Scientist: The target is a winged helix DNA-binding domain-containing protein from Actinomycetes: MVEVRGWTSPDAWILASITTSRRGSTLSRVIGTADAFNHGIPSRDQLASSFGALIDAGLVDVTDGRFRLTRNGKRIRKTWRGGAFEWGQVLPRLEPIPRSSREYPLTSEEWQRAYDEYYPPERRSR

The starting antibody Fv, numbered sequentially along each chain, is: VH: QVQLVQSGAEVKKPGSSVKVSCKASGGTFGIYAYGWVRQAPGQGLEWMGVIVPLFDLIDYPQRFQGRVTITADESTATAYMELRSLRSDDTAVYYCARLKVGSEYYNDDNYWGQGTLVTVSS VL: DIQMTQSPSSLSASVGDRVTITCRASDMINEYINWYQHKPGEAPKLLIYSANKLTTGVPSRFSGSGSGTDFTLTINNLQPEDFATYYCQQFKTMSPSFGGGTKVEIK

The predicted pose of the binder on its target:
Amino acid sequence: MVEVRGWTSPDAWILASITTSRRGSTLSRVIGTADAFNHGIPSRDQLASSFGALIDAGLVDVTDGRFRLTRNGKRIRKTWRGGAFEWGQVLPRLEPIPRSSREYPLTSEEWQRAYDEYYPPERRSR
Amino acid sequence: QVQLVQSGAEVKKPGSSVKVSCKASGGTFGIYAYGWVRQAPGQGLEWMGVIVPLFDLIDYPQRFQGRVTITADESTATAYMELRSLRSDDTAVYYCARLKVGSEYYNDDNYWGQGTLVTVSS
Amino acid sequence: DIQMTQSPSSLSASVGDRVTITCRASDMINEYINWYQHKPGEAPKLLIYSANKLTTGVPSRFSGSGSGTDFTLTINNLQPEDFATYYCQQFKTMSPSFGGGTKVEIK
Repeated sequence: MVEVRGWTSPDAWILASITTSRRGSTLSRVIGTADAFNHGIPSRDQLASSFGALIDAGLVDVTDGRFRLTRNGKRIRKTWRGGAFEWGQVLPRLEPIPRSSREYPLTSEEWQRAYDEYYPPERRSR
Repeated sequence: QVQLVQSGAEVKKPGSSVKVSCKASGGTFGIYAYGWVRQAPGQGLEWMGVIVPLFDLIDYPQRFQGRVTITADESTATAYMELRSLRSDDTAVYYCARLKVGSEYYNDDNYWGQGTLVTVSS
Repeated sequence: DIQMTQSPSSLSASVGDRVTITCRASDMINEYINWYQHKPGEAPKLLIYSANKLTTGVPSRFSGSGSGTDFTLTINNLQPEDFATYYCQQFKTMSPSFGGGTKVEIK
């Protein structure tokens, strides 16, 4: 019997890192926003797991290399504009929704290109 | 070398609004966070909100929700803070600051504007 | 919102003294805290970032310590230019908050 895992704090973190704008977020912008929110770079494995489950749940769409929140995704991510919104507040809203184990097809090369776009040499002011 | 130059002092009446500008020079504009902080006479430092232009990220504390709008114009490398429905207790010096975001902290890349005095009086 | 409780609110000290200022966060903030010095008529100046890292150009008599929720700024061998108000600031969240400040006055 395969154990079905529920939603996790990293899933909430990834959902919150997708813009509510109609333009959607490139992978690079998802990585950068996640880093801004939680002081850390999401791994390829985490992104593949979270995106897969979020897409299956009908919360995220991907077209033309951009991740967009669906109407239901915006409702779950629901943020006031400004204030003390913390991405962890998304997790309770995910919990009633079944979570799949589907992985989004994300290669290490795709992840690396997005990371390098977020953190190019000119931004590495060491 | 980074410089943040803010617009000049303003005197405003209660109920009006003020828009303070913060022009950045000496670097790539959109990759940093631009925060706004104020200090009223005899009070401590108070965070007002932030914009990260590259990420389309804007956030405000609850006490300013609905009264403050923070924007940026990448073509002029300028951030703006607008405070509406001014009250006398909004009299303060308003600062902009350029801040690093994320996990790349290893240095004091933290720059402040000179401050803008806004006086609200009838 | 993460509350930053700073103490004391003021202190009096003499040149040469060691002074200690504390901040407590209402939630875990790990090392994501800054310390600022603020003098009237000037912008705040970053002294310590990420709990214990000294900003370039800041004298080594300033030091920071702590992790998690309890943090300390220490000034050794207090100098005349150190009389100012000091603030901690958490930056764990995108809504950074300041402590109430500590005014360091000449005795």

Colleague: All structures and outcomes here are predictions, with no binding measurements behind them.

Scientist: What does heavy Leu57Ile + Glu104Arg do?

Colleague: It ranks better and becomes the parent. In CDR-H2, Ile57 keeps leucine's contact with target Phe37 and adds Thr33. In CDR-H3, Glu104 rested against target Tyr119, whereas Arg104 also lies along Ile41, Tyr115 and Tyr118 and makes backbone hydrogen bonds to Asp35 and Tyr119. A long, positive side chain plausibly suits aromatic rings beside an aspartate, though either mutation could contribute.

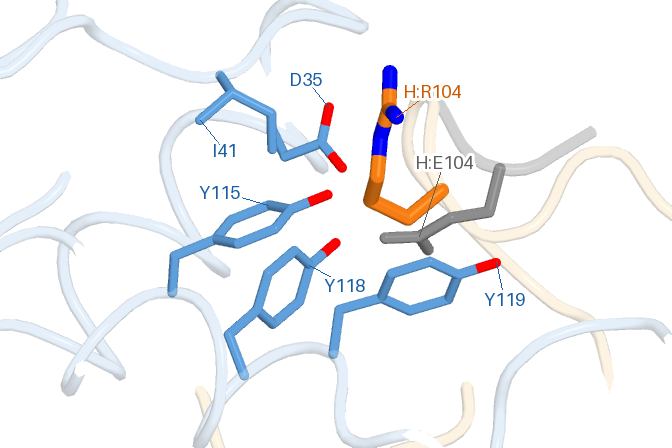
Heavy Glu104Arg near target Asp35, Ile41, Tyr115, Tyr118 and Tyr119, with the old side chain gray, the new one orange and target residues blue. Throughout, dashed lines are the polar contacts of just the one model drawn; the description keeps to bonds found in a majority of the models.

Scientist: And heavy Tyr34Ile + Ser103Gly + light Met94Ile?

Colleague: That candidate ranks far worse. Heavy Ser103 hydrogen-bonded to target Asp35 and leaned on His39; glycine, lacking a side chain, only grazes them. Heavy 34 has no lasting target contact either way, and light 94 stays on Phe37. The binder shifts, and heavy Leu54 leaves target Arg29. Heavy Arg104 gains a salt bridge to Asp35, apparently too little compensation.

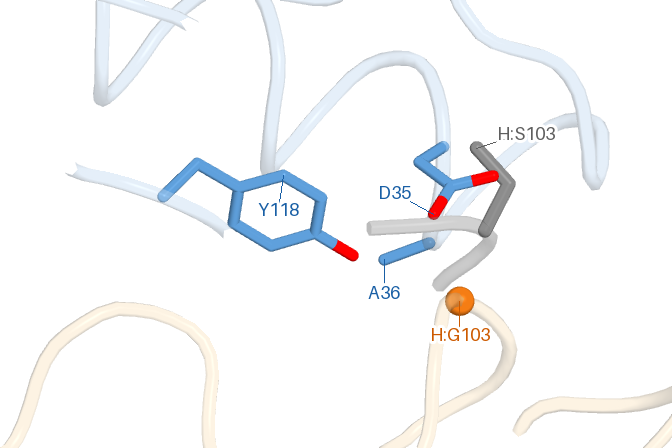
Heavy Ser103Gly near target Asp35, Ala36 and Tyr118, with the old binder overlaid on the new pose.

Scientist: What about heavy Ser103Pro + Arg104Tyr + Asn110Gly?

Colleague: It comes out far behind in the prediction. Proline has neither serine's hydroxyl nor a backbone NH, and it trades the bonds to target Asp35 for contact with Tyr115 and Tyr119. Heavy Tyr104 touches target Gly40 and Ile41 but leaves the tyrosines. Heavy 110 stays off the interface, and the whole binder moves.

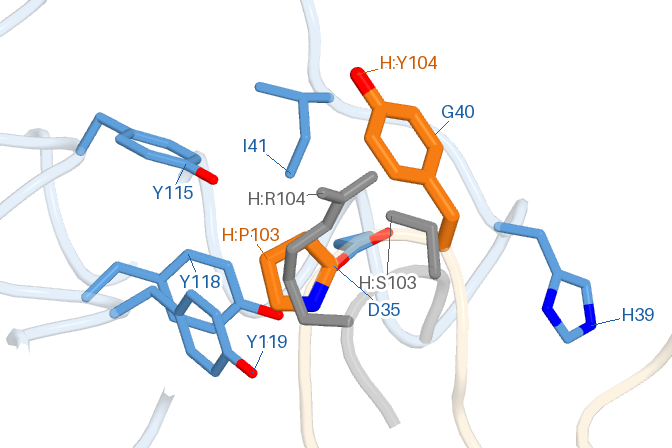
Heavy Arg104Tyr + Ser103Pro near target Asp35, Ile41, Tyr115 and Tyr119, with the old binder overlaid on the new pose.

Scientist: How does heavy Leu54Ile + Phe55Tyr + light Lys92Leu fare?

Colleague: It is superior by the score, so these mutations carry forward. Heavy Ile54 still touches target Arg29 but loses a backbone hydrogen bond to it. Heavy Tyr55 covers target Arg29, Gly32 and Thr33 as phenylalanine did, while giving up Tyr118. Light 92 keeps its backbone bond to target His39. These contacts don't explain the gain.

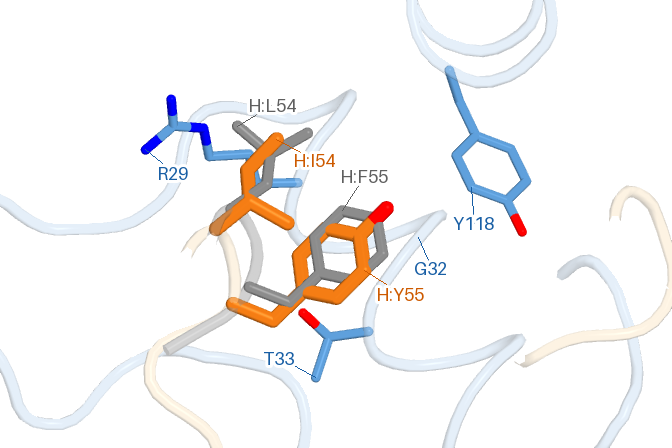
Heavy Phe55Tyr + Leu54Ile near target Arg29, Gly32, Thr33 and Tyr118.

Scientist: What happens with heavy Ile57Val + Arg104Gln + Tyr105Phe?

Colleague: The combination is predicted to diminish binding greatly, and the pose changes. Val57 keeps target Phe37 but swaps Thr33 for Trp80. Gln104 preserves arginine's hydrogen bond to target Tyr115, without the charge. Tyr105 hydrogen-bonded to target Arg123 and the Tyr118 backbone, while Phe105 merely brushes Tyr119 and Arg123. The missing hydroxyl may therefore matter.

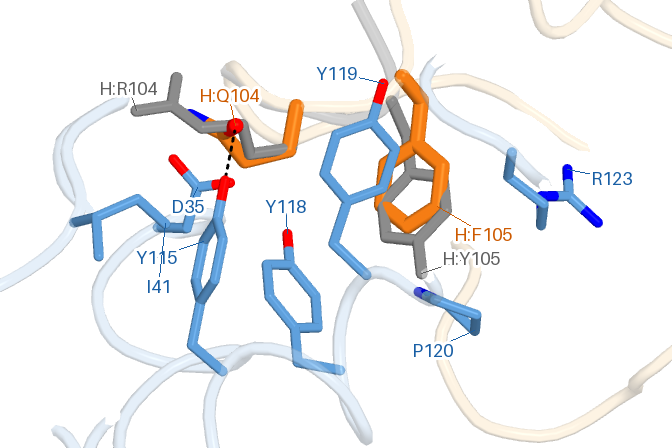
Heavy Arg104Gln + Tyr105Phe near target Tyr115, Tyr118, Tyr119 and Arg123.

Scientist: And heavy Asp59Val + Gly102His + Arg104Met?

Colleague: This ranks far worse than the parent. In CDR-H2, Asp59 hydrogen-bonded to the backbone of target Phe85, which valine's side chain cannot do. His102 settles against target Tyr118, which glycine only skimmed, but Met104 loses arginine's hold on Ile41, Tyr115 and Tyr119. The lost polar anchors probably outweigh the new contact.

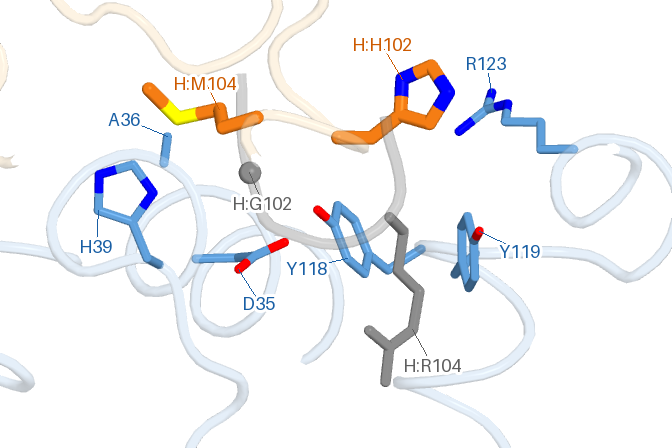
Heavy Arg104Met + Gly102His near target Asp35, Tyr118 and Tyr119, with the old binder overlaid on the new pose.

Scientist: What does heavy Asp56Tyr + light Phe91His give?

Colleague: A candidate far inferior by the score. Heavy Tyr56 lies against target Thr19 and Ser21 but lacks aspartate's hydrogen bond to Thr19. Light His91 retains the backbone bond to target His39 and loses phenylalanine's close packing there. Either loss could be responsible.

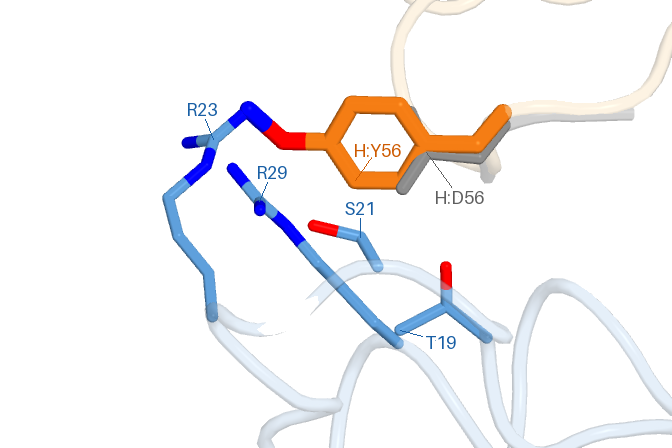
Heavy Asp56Tyr near target Thr19, Ser21, Arg23 and Arg29.

Scientist: How about heavy Gly102Ser + Arg104Tyr?

Colleague: In the prediction, it comes out well behind. Ser102, like glycine, makes only glancing contact with target Asp35 and Tyr118. Tyr104 keeps target Tyr119 but loses Ile41 and the bond to Tyr115. That is the clearer loss, although serine might also restrict a loop that needs glycine's flexibility.

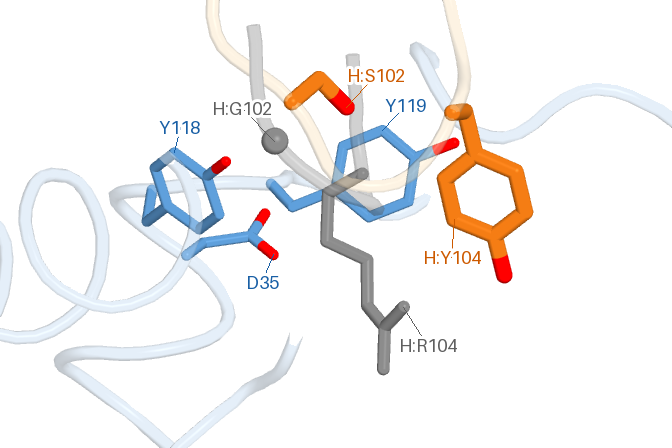
Heavy Arg104Tyr + Gly102Ser near target Asp35, Tyr118 and Tyr119, with the old binder overlaid on the new pose.

Scientist: And heavy Ile31Lys + Ser103Pro + Arg104Tyr?

Colleague: These mutations rank far worse together. In CDR-H1, Lys31 gives up isoleucine's contact with target Arg123. Pro103 abandons target Asp35 and His39 for Tyr118 and Tyr119, which Tyr104 scarcely reaches. This stretch of CDR-H3 seems poorly anchored without its serine and arginine.

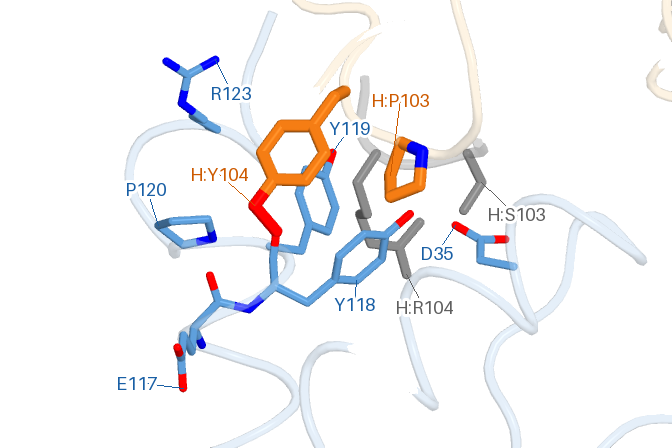
Heavy Arg104Tyr + Ser103Pro near target Asp35, Tyr118 and Tyr119, with the old binder overlaid on the new pose.

Scientist: What comes of heavy Tyr55Trp + Ile57Thr + Arg104Asp?

Colleague: It is far inferior by the score. No reliable binding arrangement emerges, so the new contacts are unknown. In the parent, heavy 55 and 57 cover the target helix from Arg29 to Phe37. Added bulk at 55, polarity at 57 or a negative charge at 104, near target Asp35, could each be disruptive.

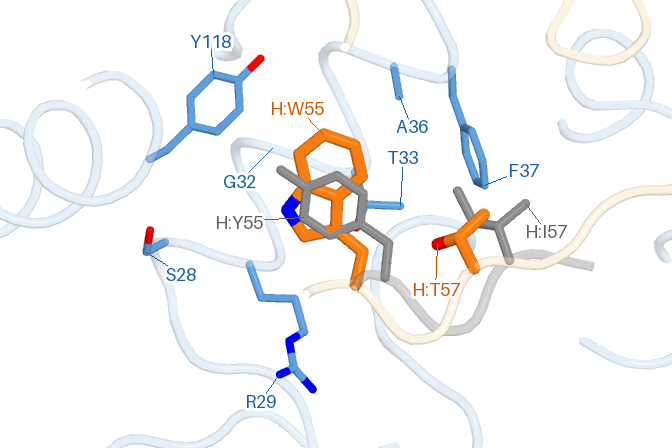
Heavy Tyr55Trp + Ile57Thr near target Arg29, Gly32, Thr33 and Phe37.

Scientist: What about heavy Ile31Val + Arg104Gln + light Leu92Ser?

Colleague: The prediction is sharply diminished binding. The shorter heavy Val31 hardly reaches target Arg123. Heavy Gln104 rests on target Tyr118 and Tyr119 but loses Ile41 and the Tyr115 bond. Light Ser92 keeps the bond to target His39, as a backbone interaction can, so the visible losses lie in the heavy chain.

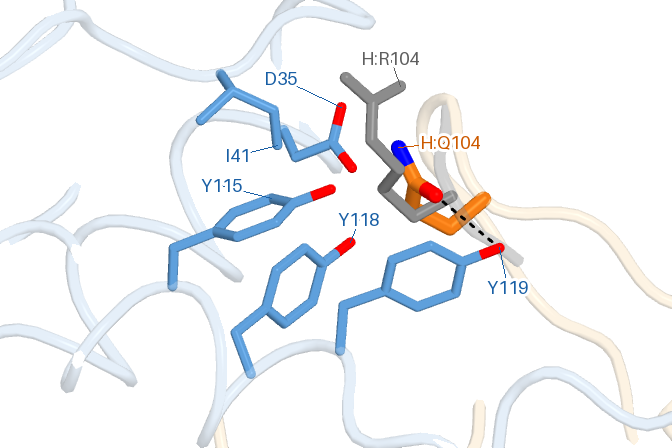
Heavy Arg104Gln near target Ile41, Tyr115, Tyr118 and Tyr119.

Scientist: And heavy Ser103Arg + Arg104Tyr + Tyr106Asp?

Colleague: It ranks worse. Arg103 keeps the backbone bond to target Asp35 but loses serine's side-chain bond and its His39 contact. Tyr104 lies on target Tyr118 and Tyr119 without bonding to Tyr115. Heavy 106 goes from grazing target His39 to grazing Ser125. An arginine one position earlier does not appear to substitute fully.

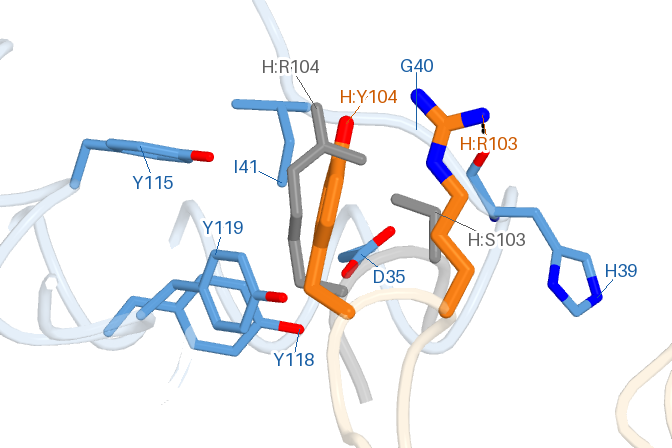
Heavy Arg104Tyr + Ser103Arg near target Asp35, His39, Tyr115, Tyr118 and Tyr119.

Scientist: How does heavy Tyr55Trp + Tyr106Trp + light Tyr32Trp do?

Colleague: It comes out far behind the parent. Heavy Trp55 exchanges target Arg29 for Ala36, heavy Trp106 loses a faint contact with target His39, and light Trp32 stays against that histidine. Heavy Ser103 also loses its backbone bond to target Asp35, and heavy Arg104 its bond to Tyr115. The larger rings may be displacing CDR-H3.

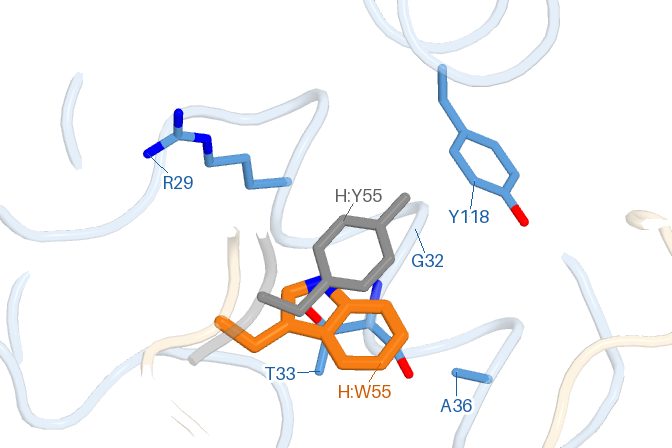
Heavy Tyr55Trp near target Arg29, Gly32, Thr33 and Ala36.

Scientist: What does heavy Ile31Lys + light Met94Ile + Ser95Val do?

Colleague: It is predicted to boost binding and becomes the parent. In CDR-L3, Ile94 touches target Ala36 as well as Phe37, so a branched hydrophobic residue may fit this patch better. Light Val95 and heavy Lys31 make no lasting target contact, giving up a graze of Ala84 and contact with Arg123, respectively. The gain comes despite heavy Lys100 now sitting near the similarly charged target Arg123. Ile31Lys and Met94Ile each appeared in a losing candidate, so those losses did not condemn every mutation involved.

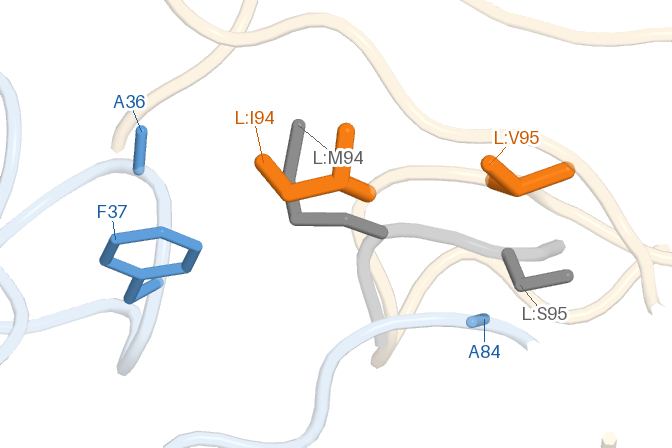
Light Met94Ile + Ser95Val near target Ala36, Phe37 and Ala84.

Scientist: And heavy Arg104Tyr + light Tyr32Val + Leu92Ile?

Colleague: That ranks much worse. Here heavy Tyr104 keeps the target Tyr115 bond and Tyr119 contact, and adds Ile41. However, light Val32 and Ile92 only skim target His39, losing the ring packing and backbone bond there. Heavy Ser103 also leaves that histidine, and heavy Tyr105 releases target Tyr118. These wider losses probably explain more than position 104's own contacts.

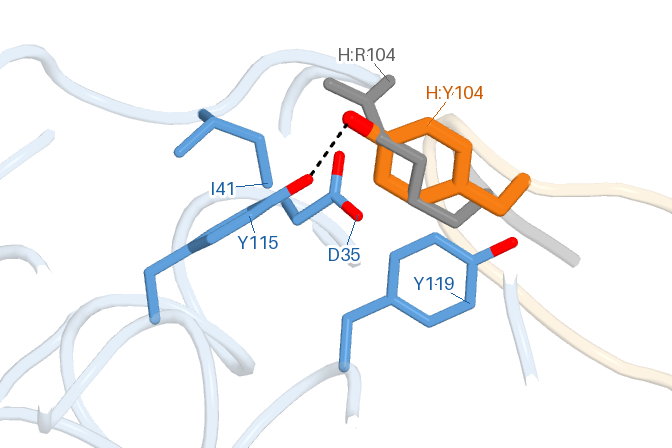
Heavy Arg104Tyr near target Asp35, Ile41, Tyr115 and Tyr119.

Scientist: What about heavy Asp59Asn + Asp108Thr + light Tyr32Arg?

Colleague: By the score, it is far inferior, and its placement is too uncertain to read contacts. In the parent, heavy Asp59 bonds to the target Phe85 backbone, heavy Asp108 grazes target Arg123, and light Tyr32 rests on target His39. Removing acidic groups or that aromatic ring could be responsible.

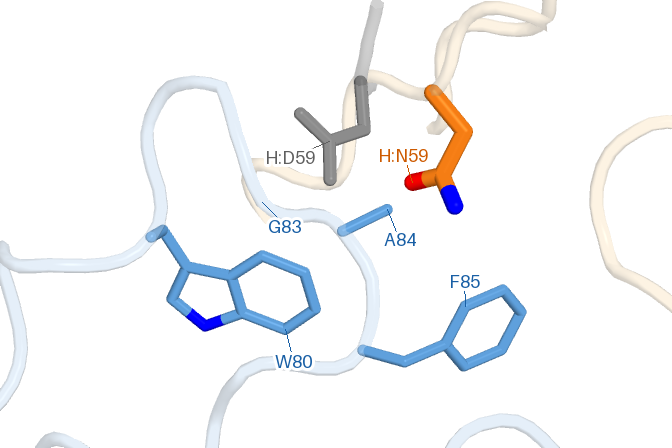
Heavy Asp59Asn near target Trp80, Gly83, Ala84 and Phe85.

Scientist: Which design is best overall?

Colleague: The one with heavy Ile31Lys + Leu54Ile + Phe55Tyr + Leu57Ile + Glu104Arg and light Lys92Leu + Met94Ile + Ser95Val. It ranks far better than the start, with a confidently predicted interface: VH: QVQLVQSGAEVKKPGSSVKVSCKASGGTFGKYAYGWVRQAPGQGLEWMGVIVPIYDIIDYPQRFQGRVTITADESTATAYMELRSLRSDDTAVYYCARLKVGSRYYNDDNYWGQGTLVTVSS VL: DIQMTQSPSSLSASVGDRVTITCRASDMINEYINWYQHKPGEAPKLLIYSANKLTTGVPSRFSGSGSGTDFTLTINNLQPEDFATYYCQQFLTIVPSFGGGTKVEIK

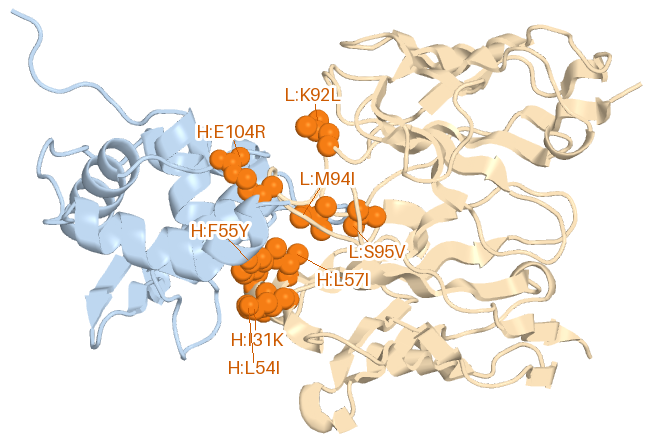
The final complex, with the target pale blue, the binder pale orange and side chains that differ from the start as orange spheres.

Scientist: What does this target want from a binder?

Colleague: The predictions favor hydrophobic and aromatic cover for the target helix: heavy Ile54 and Tyr55 around Arg29, with heavy Ile57, heavy Val101 and light Ile94 over Ala36 and Phe37. In CDR-H3, they favor Ser103 bonding to target Asp35, Arg104 reaching Tyr115 and Tyr119, and Tyr105 bonding to the Tyr118 backbone.

Target His39 is best surrounded by aromatic rings, from light Tyr32, light Phe91 and heavy Tyr106, with backbone bonds from light 91 and 92. Acidic residues suit the target loops: heavy Asp56 meets Thr19 and Arg23, and heavy Asp59 the Phe85 backbone.

The predictions disfavor replacing those aspartates or heavy Ser103 and Arg104, putting tryptophan at heavy 55, and stripping the rings from around target His39. Since every candidate combines mutations, each preference for a single position remains an inference.